# Designing a minibinder for a DUF2508 helical surface

How can a small protein grip a surface that mixes positive charge with oily patches? The target, a DUF2508 domain-containing protein from Paenibacillus, presents lysines and arginines beside leucine, isoleucine and methionine on a helical face. A binder must accommodate charged tips and nonpolar carbon side by side.

Target sequence: MQDDDFSVSNDYILWLEKEISDYEKELIDDPDNASLKGRVSGLKRALLIYRMLLKSKNVVHPVSIEID

Starting 77-residue minibinder: SLERILRRFEKLFKDPEARRLARDVVRKVEQATSLFESFAAIDQGLDRLEEEVDDPDDLNNFVDFAFAVFDEIPENS

Co-folded model of the target and the binder:
């Protein structure tokens, strides 16, 4: 019986979403900052990759093919 | 749907190459037979965009497009 409702995975996603939101707010005050735009894009891409991995694990049946 | 997402984002892109890459991503995701193939198509599209398009606004909008496409991929195939 595996329960992932309160997993570290959800906390990580929320943390990245908060970081992205914070930087997007900074961009409102400095909209031409290319370095800050790159930081936002990079964090969004990292978040997307993580969500892809989680979605892949949710599809895999619990037949003990892979560890966690 | 993927076609609706594509239409919404195409008008946000300034560089026609970004529009071409977005169409390629949708086509590859529609043809994919696994989650891995879908994810690879999205990741490859982001890589090609970064190599071929310099506009950081197009990059950010493309990442948002990639999220929208990802959200449309069913978990069962």
């Amino acid at each position: 019986m595996q329960d992932d409702d309160f997993s570290v995975s959800n906390d990580y996603i929320l943390w990245l979403e908060k970081e992205i939101s914070d930087y997007e707010k900074e961009l409102i005050d400095d909209p031409d900052n290319a370095s800050l735009k790159g930081r936002v894009s990079g964090l969004k891409r990292a978040l997307l990759i993580y969500r892809m991995l989680l979605k892949s694990k949710n599809v895999v049946h619990p037949v003990s093919i892979e560890i966690d | 749907s993927l076609e609706r997402i594509l239409r919404r984002f195409e008008k946000l892109f300034k560089d026609p190459e970004a529009r071409r890459l977005a169409r390629d991503v949708v086509r590859k995701v529609e043809q994919a037979t696994s989650l891995f193939e879908s994810f690879a198509a999205i990741d490859q599209g982001l890589d090609r965009l970064e190599e071929e398009v310099d506009d950081p606004d197009d990059l950010n909008n493309f990442v948002d497009f990639a999220f929208a496409v990802f959200d449309e991929i069913p978990e069962n195939s």

Every structure and every effect on binding here comes from calculation, not experiment. Each round makes swaps in the binder and compares the result with the reference, the best design so far. Residues belong to the binder unless marked as the target's.

## The face formed by helices 3 and 4

Round 1. What does p.Val63Ile + p.Ala66Lys do in helix 4?

Prediction: The variant binds more weakly and is dropped. In the reference, Val63 rests against target Lys44 and Ala66 grazes target Leu48. The variant has no reliable modelled placement, but a long, charged lysine may fit poorly beside that leucine.

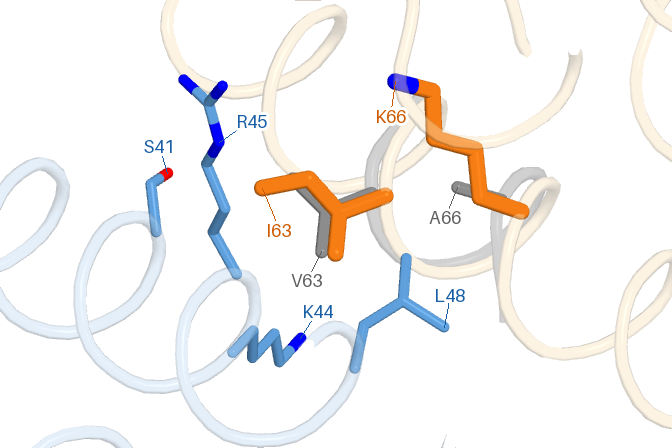
p.Val63Ile + p.Ala66Lys near target Lys44 and Leu48, with old side chains gray, new ones orange and target residues blue. Here and below, any dashes link polar atoms that lie close in one sampled model; the text counts only contacts that most of the models share.

Round 2. How does p.Phe39Tyr + p.Phe70Trp + p.Ile73Tyr fare?

Prediction: The calculation disfavors it. Phe39 in helix 3 and Phe70 in helix 4 both lie against target Met52 and Lys55, while loop residue Ile73 hydrogen-bonds to that lysine through the backbone. Enlarging all three could crowd the patch, though no dependable pose shows this.

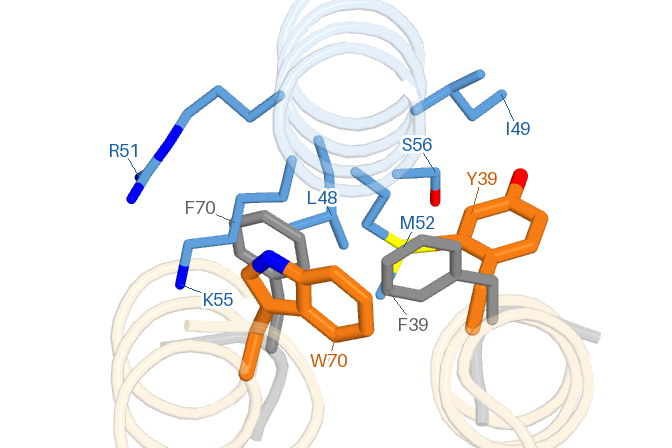
p.Phe70Trp and p.Phe39Tyr beside target Leu48, Met52 and Lys55.

Round 3. What follows from p.Leu59Gln + p.Ile73Gln?

Prediction: Binding is essentially unchanged, and the reference stays. Leu59 in helix 4 leans on target Ser41, which Gln59 only brushes. Gln73 retains the backbone hydrogen bond to target Lys55, a bond that needs no particular side chain.

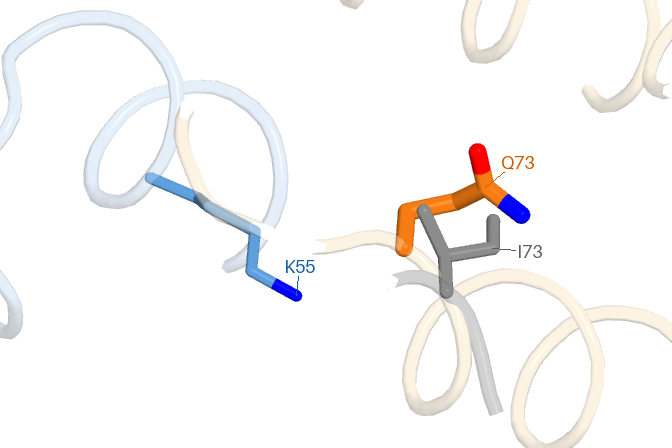
p.Ile73Gln next to target Lys55.

Round 4. What is the effect of p.Phe39Arg + p.Glu50Ala + p.Phe70Val?

Prediction: Binding is reduced, with no trustworthy pose. The swaps remove both aromatic rings from target Met52 and the acid in helix 3 that pairs with target Arg45. They also add positive charge near target Lys55. Any of these could contribute.

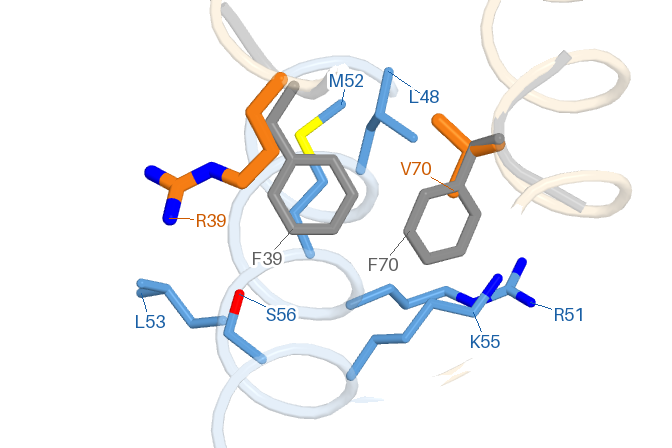
p.Phe70Val and p.Phe39Arg, laid onto the reference pose, near target Met52 and Lys55.

Round 5. How does p.Leu46Ile + p.Asp64Lys + p.Phe67Gln compare?

Prediction: It impairs binding and leaves the docking uncertain. In the reference, Leu46 contacts target Arg45, Asp64 forms a salt bridge with target Lys44, and Phe67 covers target Lys44, Leu47, Leu48 and Arg51. Turning that salt bridge into a meeting of like charges is one plausible cost.

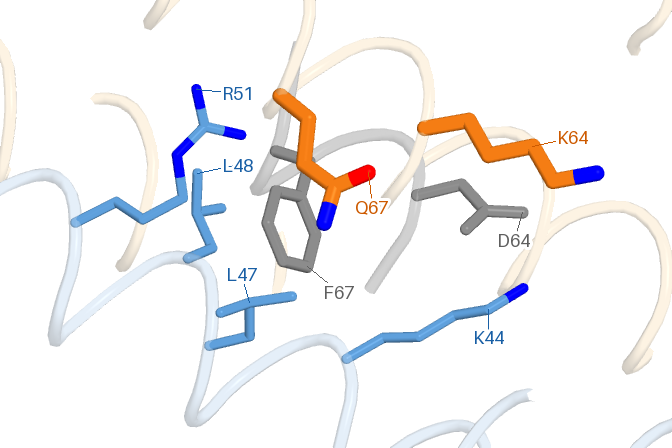
p.Phe67Gln and p.Asp64Lys with target Lys44, Leu47, Leu48 and Arg51.

Round 6. What happens with p.Glu50Tyr + p.Asp64Trp?

Prediction: The pair is harmful, and no convincing complex emerges. Glu50 and Asp64 pair with target Arg45 and Lys44, respectively. Aromatic rings can stack against such side chains but cannot balance their charge, which may explain the loss.

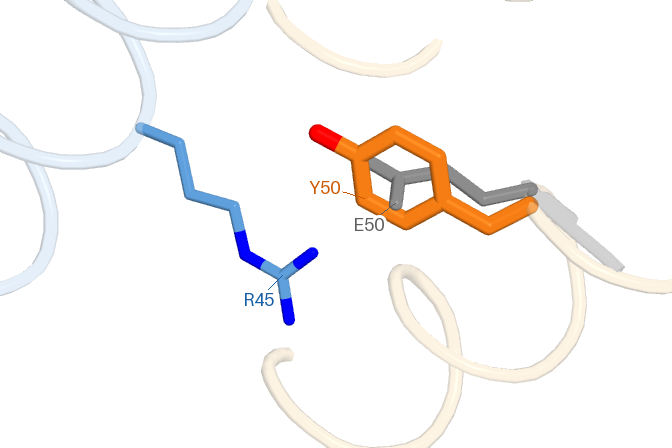
p.Glu50Tyr, laid onto the reference pose, beside target Arg45.

Round 7. What does p.Phe39Tyr + p.Ala66Tyr do?

Prediction: Binding weakens, so the starting design remains the reference. Tyr39 adds a hydroxyl to the ring that meets target Met52, and Tyr66 adds bulk where alanine just reaches target Leu48. With the pose unresolved, burial of the hydroxyl and crowding are both only guesses.

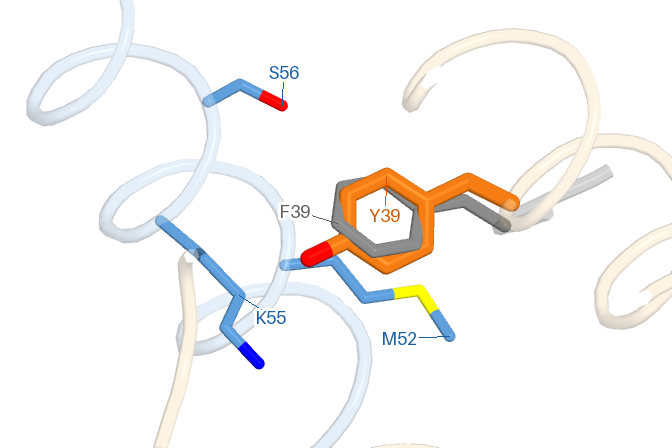
p.Phe39Tyr, laid onto the reference pose, near target Met52, Lys55 and Ser56.

## The start of helix 4 and outlying positions

Round 8. How does p.Phe36Gln + p.Asn60Ile fare?

Prediction: It binds more tightly and becomes the reference. Asn60 hydrogen-bonds to target Ser41, whereas Ile60 settles against target Lys37, whose carbon stem can suit a nonpolar partner. Phe70 loses its backbone hydrogen bond to target Lys55. Position 36 in helix 3 has no lasting target contact before or after, so Ile60 is the likelier contributor, though it is not tested alone.

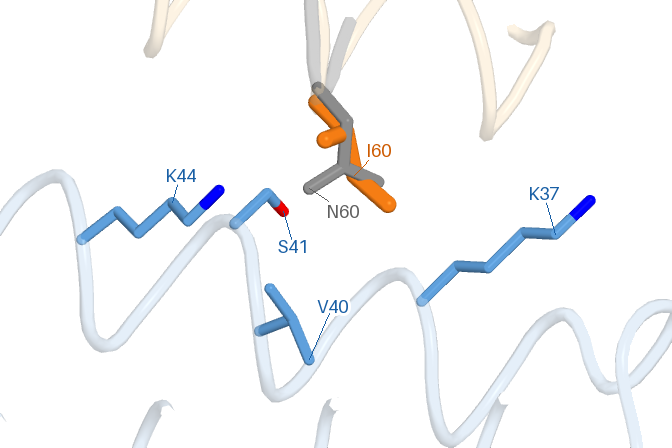
p.Asn60Ile among target Lys37, Val40, Ser41 and Lys44.

Round 9. What follows from p.Pro56Trp + p.Ala66Val?

Prediction: Binding is greatly reduced, and the variant cannot be placed with confidence. Pro56 nestles against target Ala34 and Lys37, and Ala66 skims target Leu48. Tryptophan may be too large for the proline's niche, while branched valine suits a helix less well than alanine.

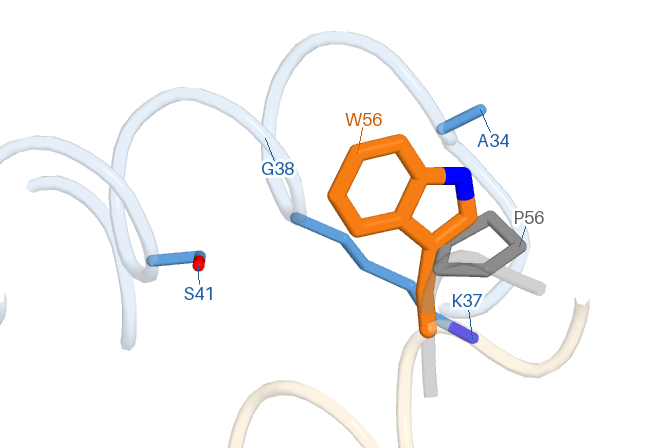
p.Pro56Trp facing target Ala34, Lys37, Gly38 and Ser41.

Round 10. What is the effect of p.Glu3Arg + p.Thr33His + p.Leu59His?

Prediction: The set is helpful, and all three swaps carry forward. Position 3 in helix 1 and position 33 in a loop make no consistent target contact. His59 only grazes target Ser41, as Leu59 does in this reference. Val63 gains contact with that serine, but the contacts do not clearly explain the improvement.

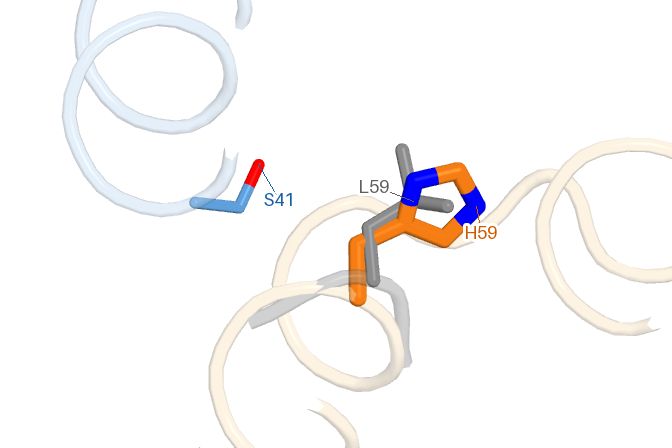
p.Leu59His beside target Ser41.

Round 11. How does p.Asp57Val + p.Glu75Arg compare?

Prediction: The variant binds far more weakly, without a credible pose. Asp57 in helix 4 forms a salt bridge with target Lys37, and Glu75 in the tail loop lies against target Lys55. Removing one acid and reversing the other's charge probably makes this positive surface less welcoming.

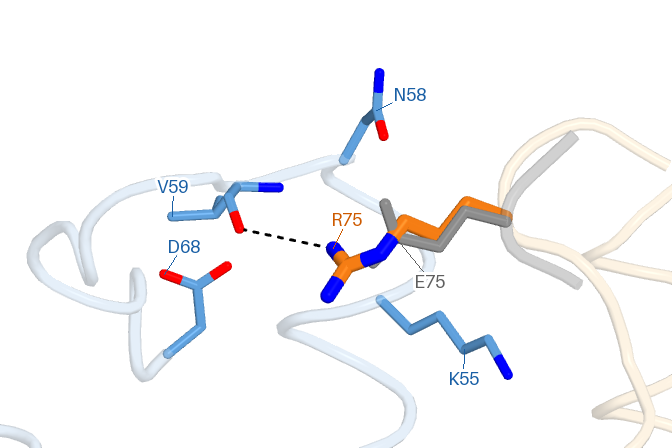
p.Glu75Arg near target Lys55, Asn58, Val59 and Asp68.

Round 12. What happens with p.Leu46Tyr + p.Pro56Asp + p.His59Gln?

Prediction: The calculation strongly disfavors it and finds no reliable arrangement. The original residues touch target Arg45, Lys37 and, faintly, Ser41, in that order. Gln59 is tolerated in round 3, whereas losing Pro56 again accompanies a large drop. Its compact, rigid ring may matter, although neither proline swap is isolated.

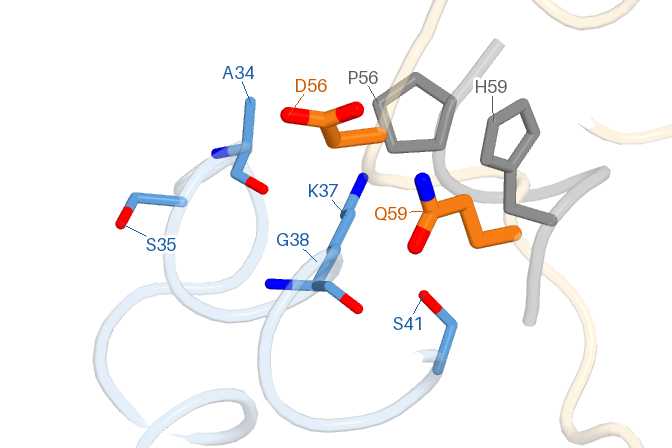
p.Pro56Asp and p.His59Gln, laid onto the reference pose, near target Ala34, Lys37 and Ser41.

## Around target Arg45, Leu48 and Met52

Round 13. What does p.Phe67Thr + p.Phe70Trp do in helix 4?

Prediction: Binding is greatly improved, making this the new reference. Phe67 covers target Lys44, Leu47 and Leu48, while Thr67 only brushes target Leu48 and Arg51. Trp70 keeps Phe70's contacts with target Leu48, Met52 and Lys55, but not Arg51.

In helix 3, Phe39 leaves target Lys55 and gains target Ile49 and Leu53, while Leu35 now meets that lysine. Val63 loses target Ser41, and Ile73 loses its backbone hydrogen bond. Trp70 is also part of the disfavored set in round 2, so context seems to matter: a smaller neighbor may let the large ring and Phe39 settle onto the nonpolar patch.

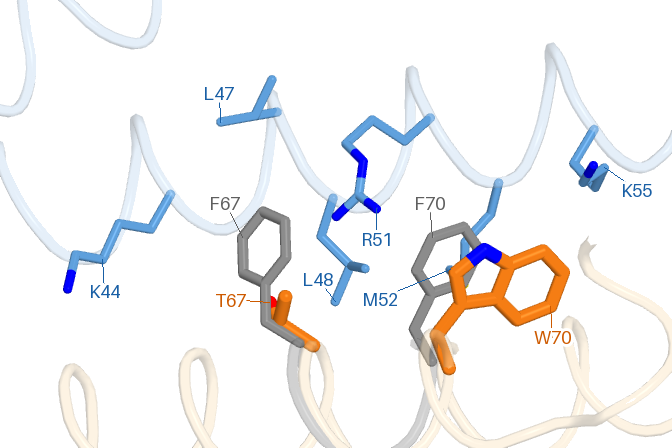
p.Phe70Trp and p.Phe67Thr with target Leu48, Arg51, Met52 and Lys55.

Round 14. How does p.Asp43Leu + p.Leu46Tyr fare in helix 3?

Prediction: It impairs binding and is not kept. Leu43 trades the aspartate's salt bridge to target Arg45 for contact with target Ile49 and Met52, while Tyr46 stays against the arginine. Trp70 and Ile73 gain backbone hydrogen bonds to target Lys55, but Phe39 loses target Ile49 and Asn76 loses target Lys55. The new contacts apparently do not repay those losses.

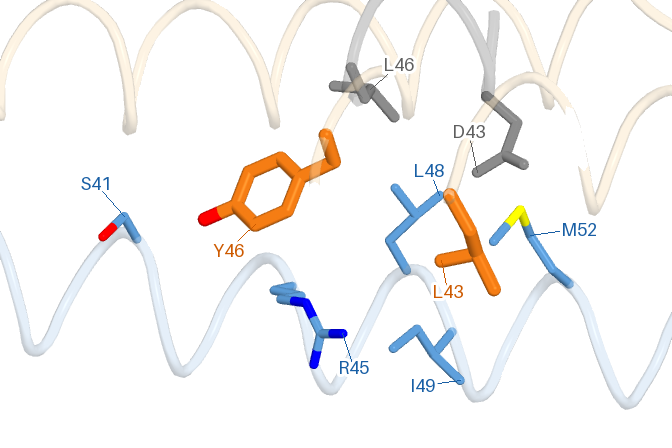
p.Leu46Tyr and p.Asp43Leu near target Arg45, Ile49 and Met52.

Round 15. What follows from p.Glu50Asp + p.Asp57Thr + p.Val63Gln?

Prediction: Binding is reduced. Asp50 forms a salt bridge with target Arg45, which Glu50 now hardly reaches, but Asp47 loses its own bridge to that arginine. Thr57 offers target Lys37 a hydrogen bond in place of a salt bridge. Gln63 adds target Ser41 to the valine's contacts with target Lys44 and Arg45, and Phe39 loses target Ile49. Poorer charge pairing overall is a reasonable inference.

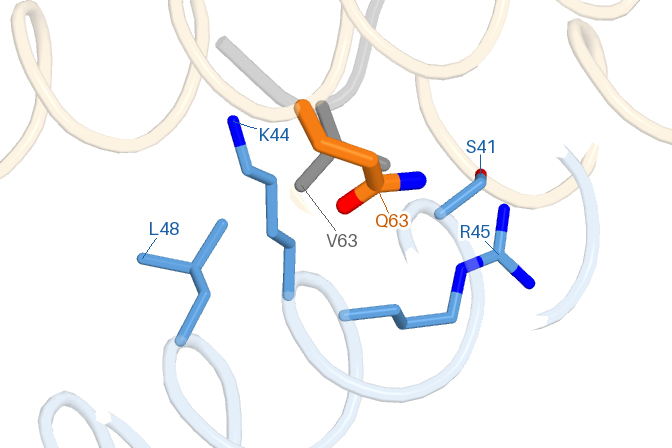
p.Val63Gln among target Ser41, Lys44, Arg45 and Leu48.

Round 16. What is the effect of p.Ile42Glu + p.Asp43Glu + p.Leu46Asn?

Prediction: The set is very harmful, and its pose is in doubt. Ile42 rests on target Met52, while Asp43 and Leu46 meet the charge and the flank of target Arg45. Glu43 preserves the charge, but the other swaps put polar groups at nonpolar contacts, where shedding water is probably costly.

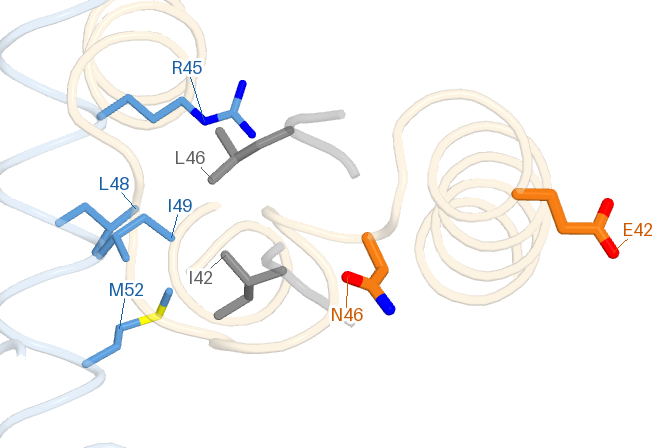
p.Leu46Asn and p.Ile42Glu, laid onto the reference pose, near target Arg45, Leu48 and Met52.

Round 17. How does p.Ile42Leu + p.Asn76Ile compare?

Prediction: The variant binds more weakly. Leu42 still meets target Met52, but Ile76 in the tail loop fails to hold the asparagine's contact with target Lys55. That loss or the altered branching at position 42 could be responsible.

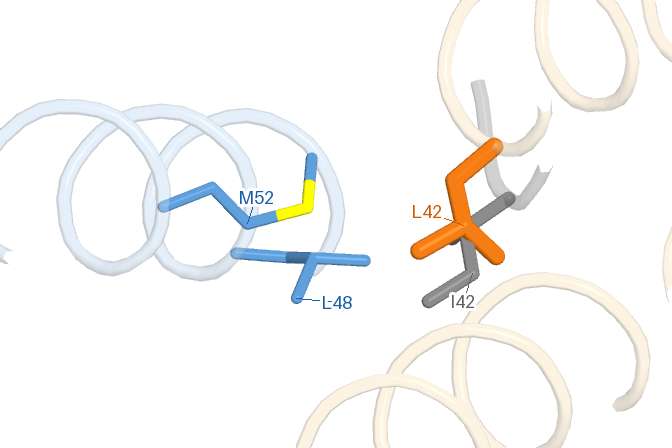
p.Ile42Leu beside target Leu48 and Met52.

## What the target wants from a binder

The best design comes from round 13 and carries p.Glu3Arg + p.Thr33His + p.Phe36Gln + p.Leu59His + p.Asn60Ile + p.Phe67Thr + p.Phe70Trp. It is predicted to bind far more tightly than the start, with a confidently modelled interface.

Final sequence: SLRRILRRFEKLFKDPEARRLARDVVRKVEQAHSLQESFAAIDQGLDRLEEEVDDPDDHINFVDFATAVWDEIPENS

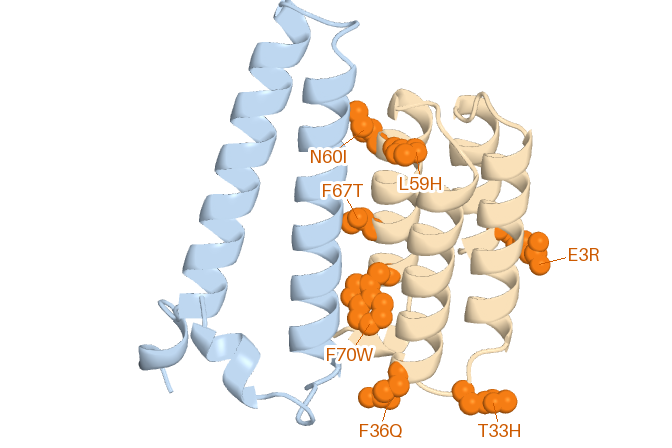
The final complex, with the target pale blue, the binder pale orange and side chains that differ from the start as orange spheres.

The predictions favor nonpolar cover for target Leu48, Ile49, Met52 and Leu53, supplied by Phe39, Ile42 and Trp70, with the tryptophan accompanied by a small Thr67. They also favor carbon-rich side chains along the target's basic residues: Pro56 and Ile60 at Lys37, Val63 at Lys44, Leu46 at Arg45 and Leu35 at Lys55, where polar Asn76 also rests.

The target's charged tips are met by acids: Asp57 for target Lys37, Asp64 for target Lys44, Asp43 and Asp47 for target Arg45, and Asp71 for target Arg51.

The calculations argue against removing or reversing the interface acids, replacing Pro56, enlarging Ala66, or adding polarity at positions 39, 42 and 46. Because every round combines swaps, these preferences for individual positions remain inferences.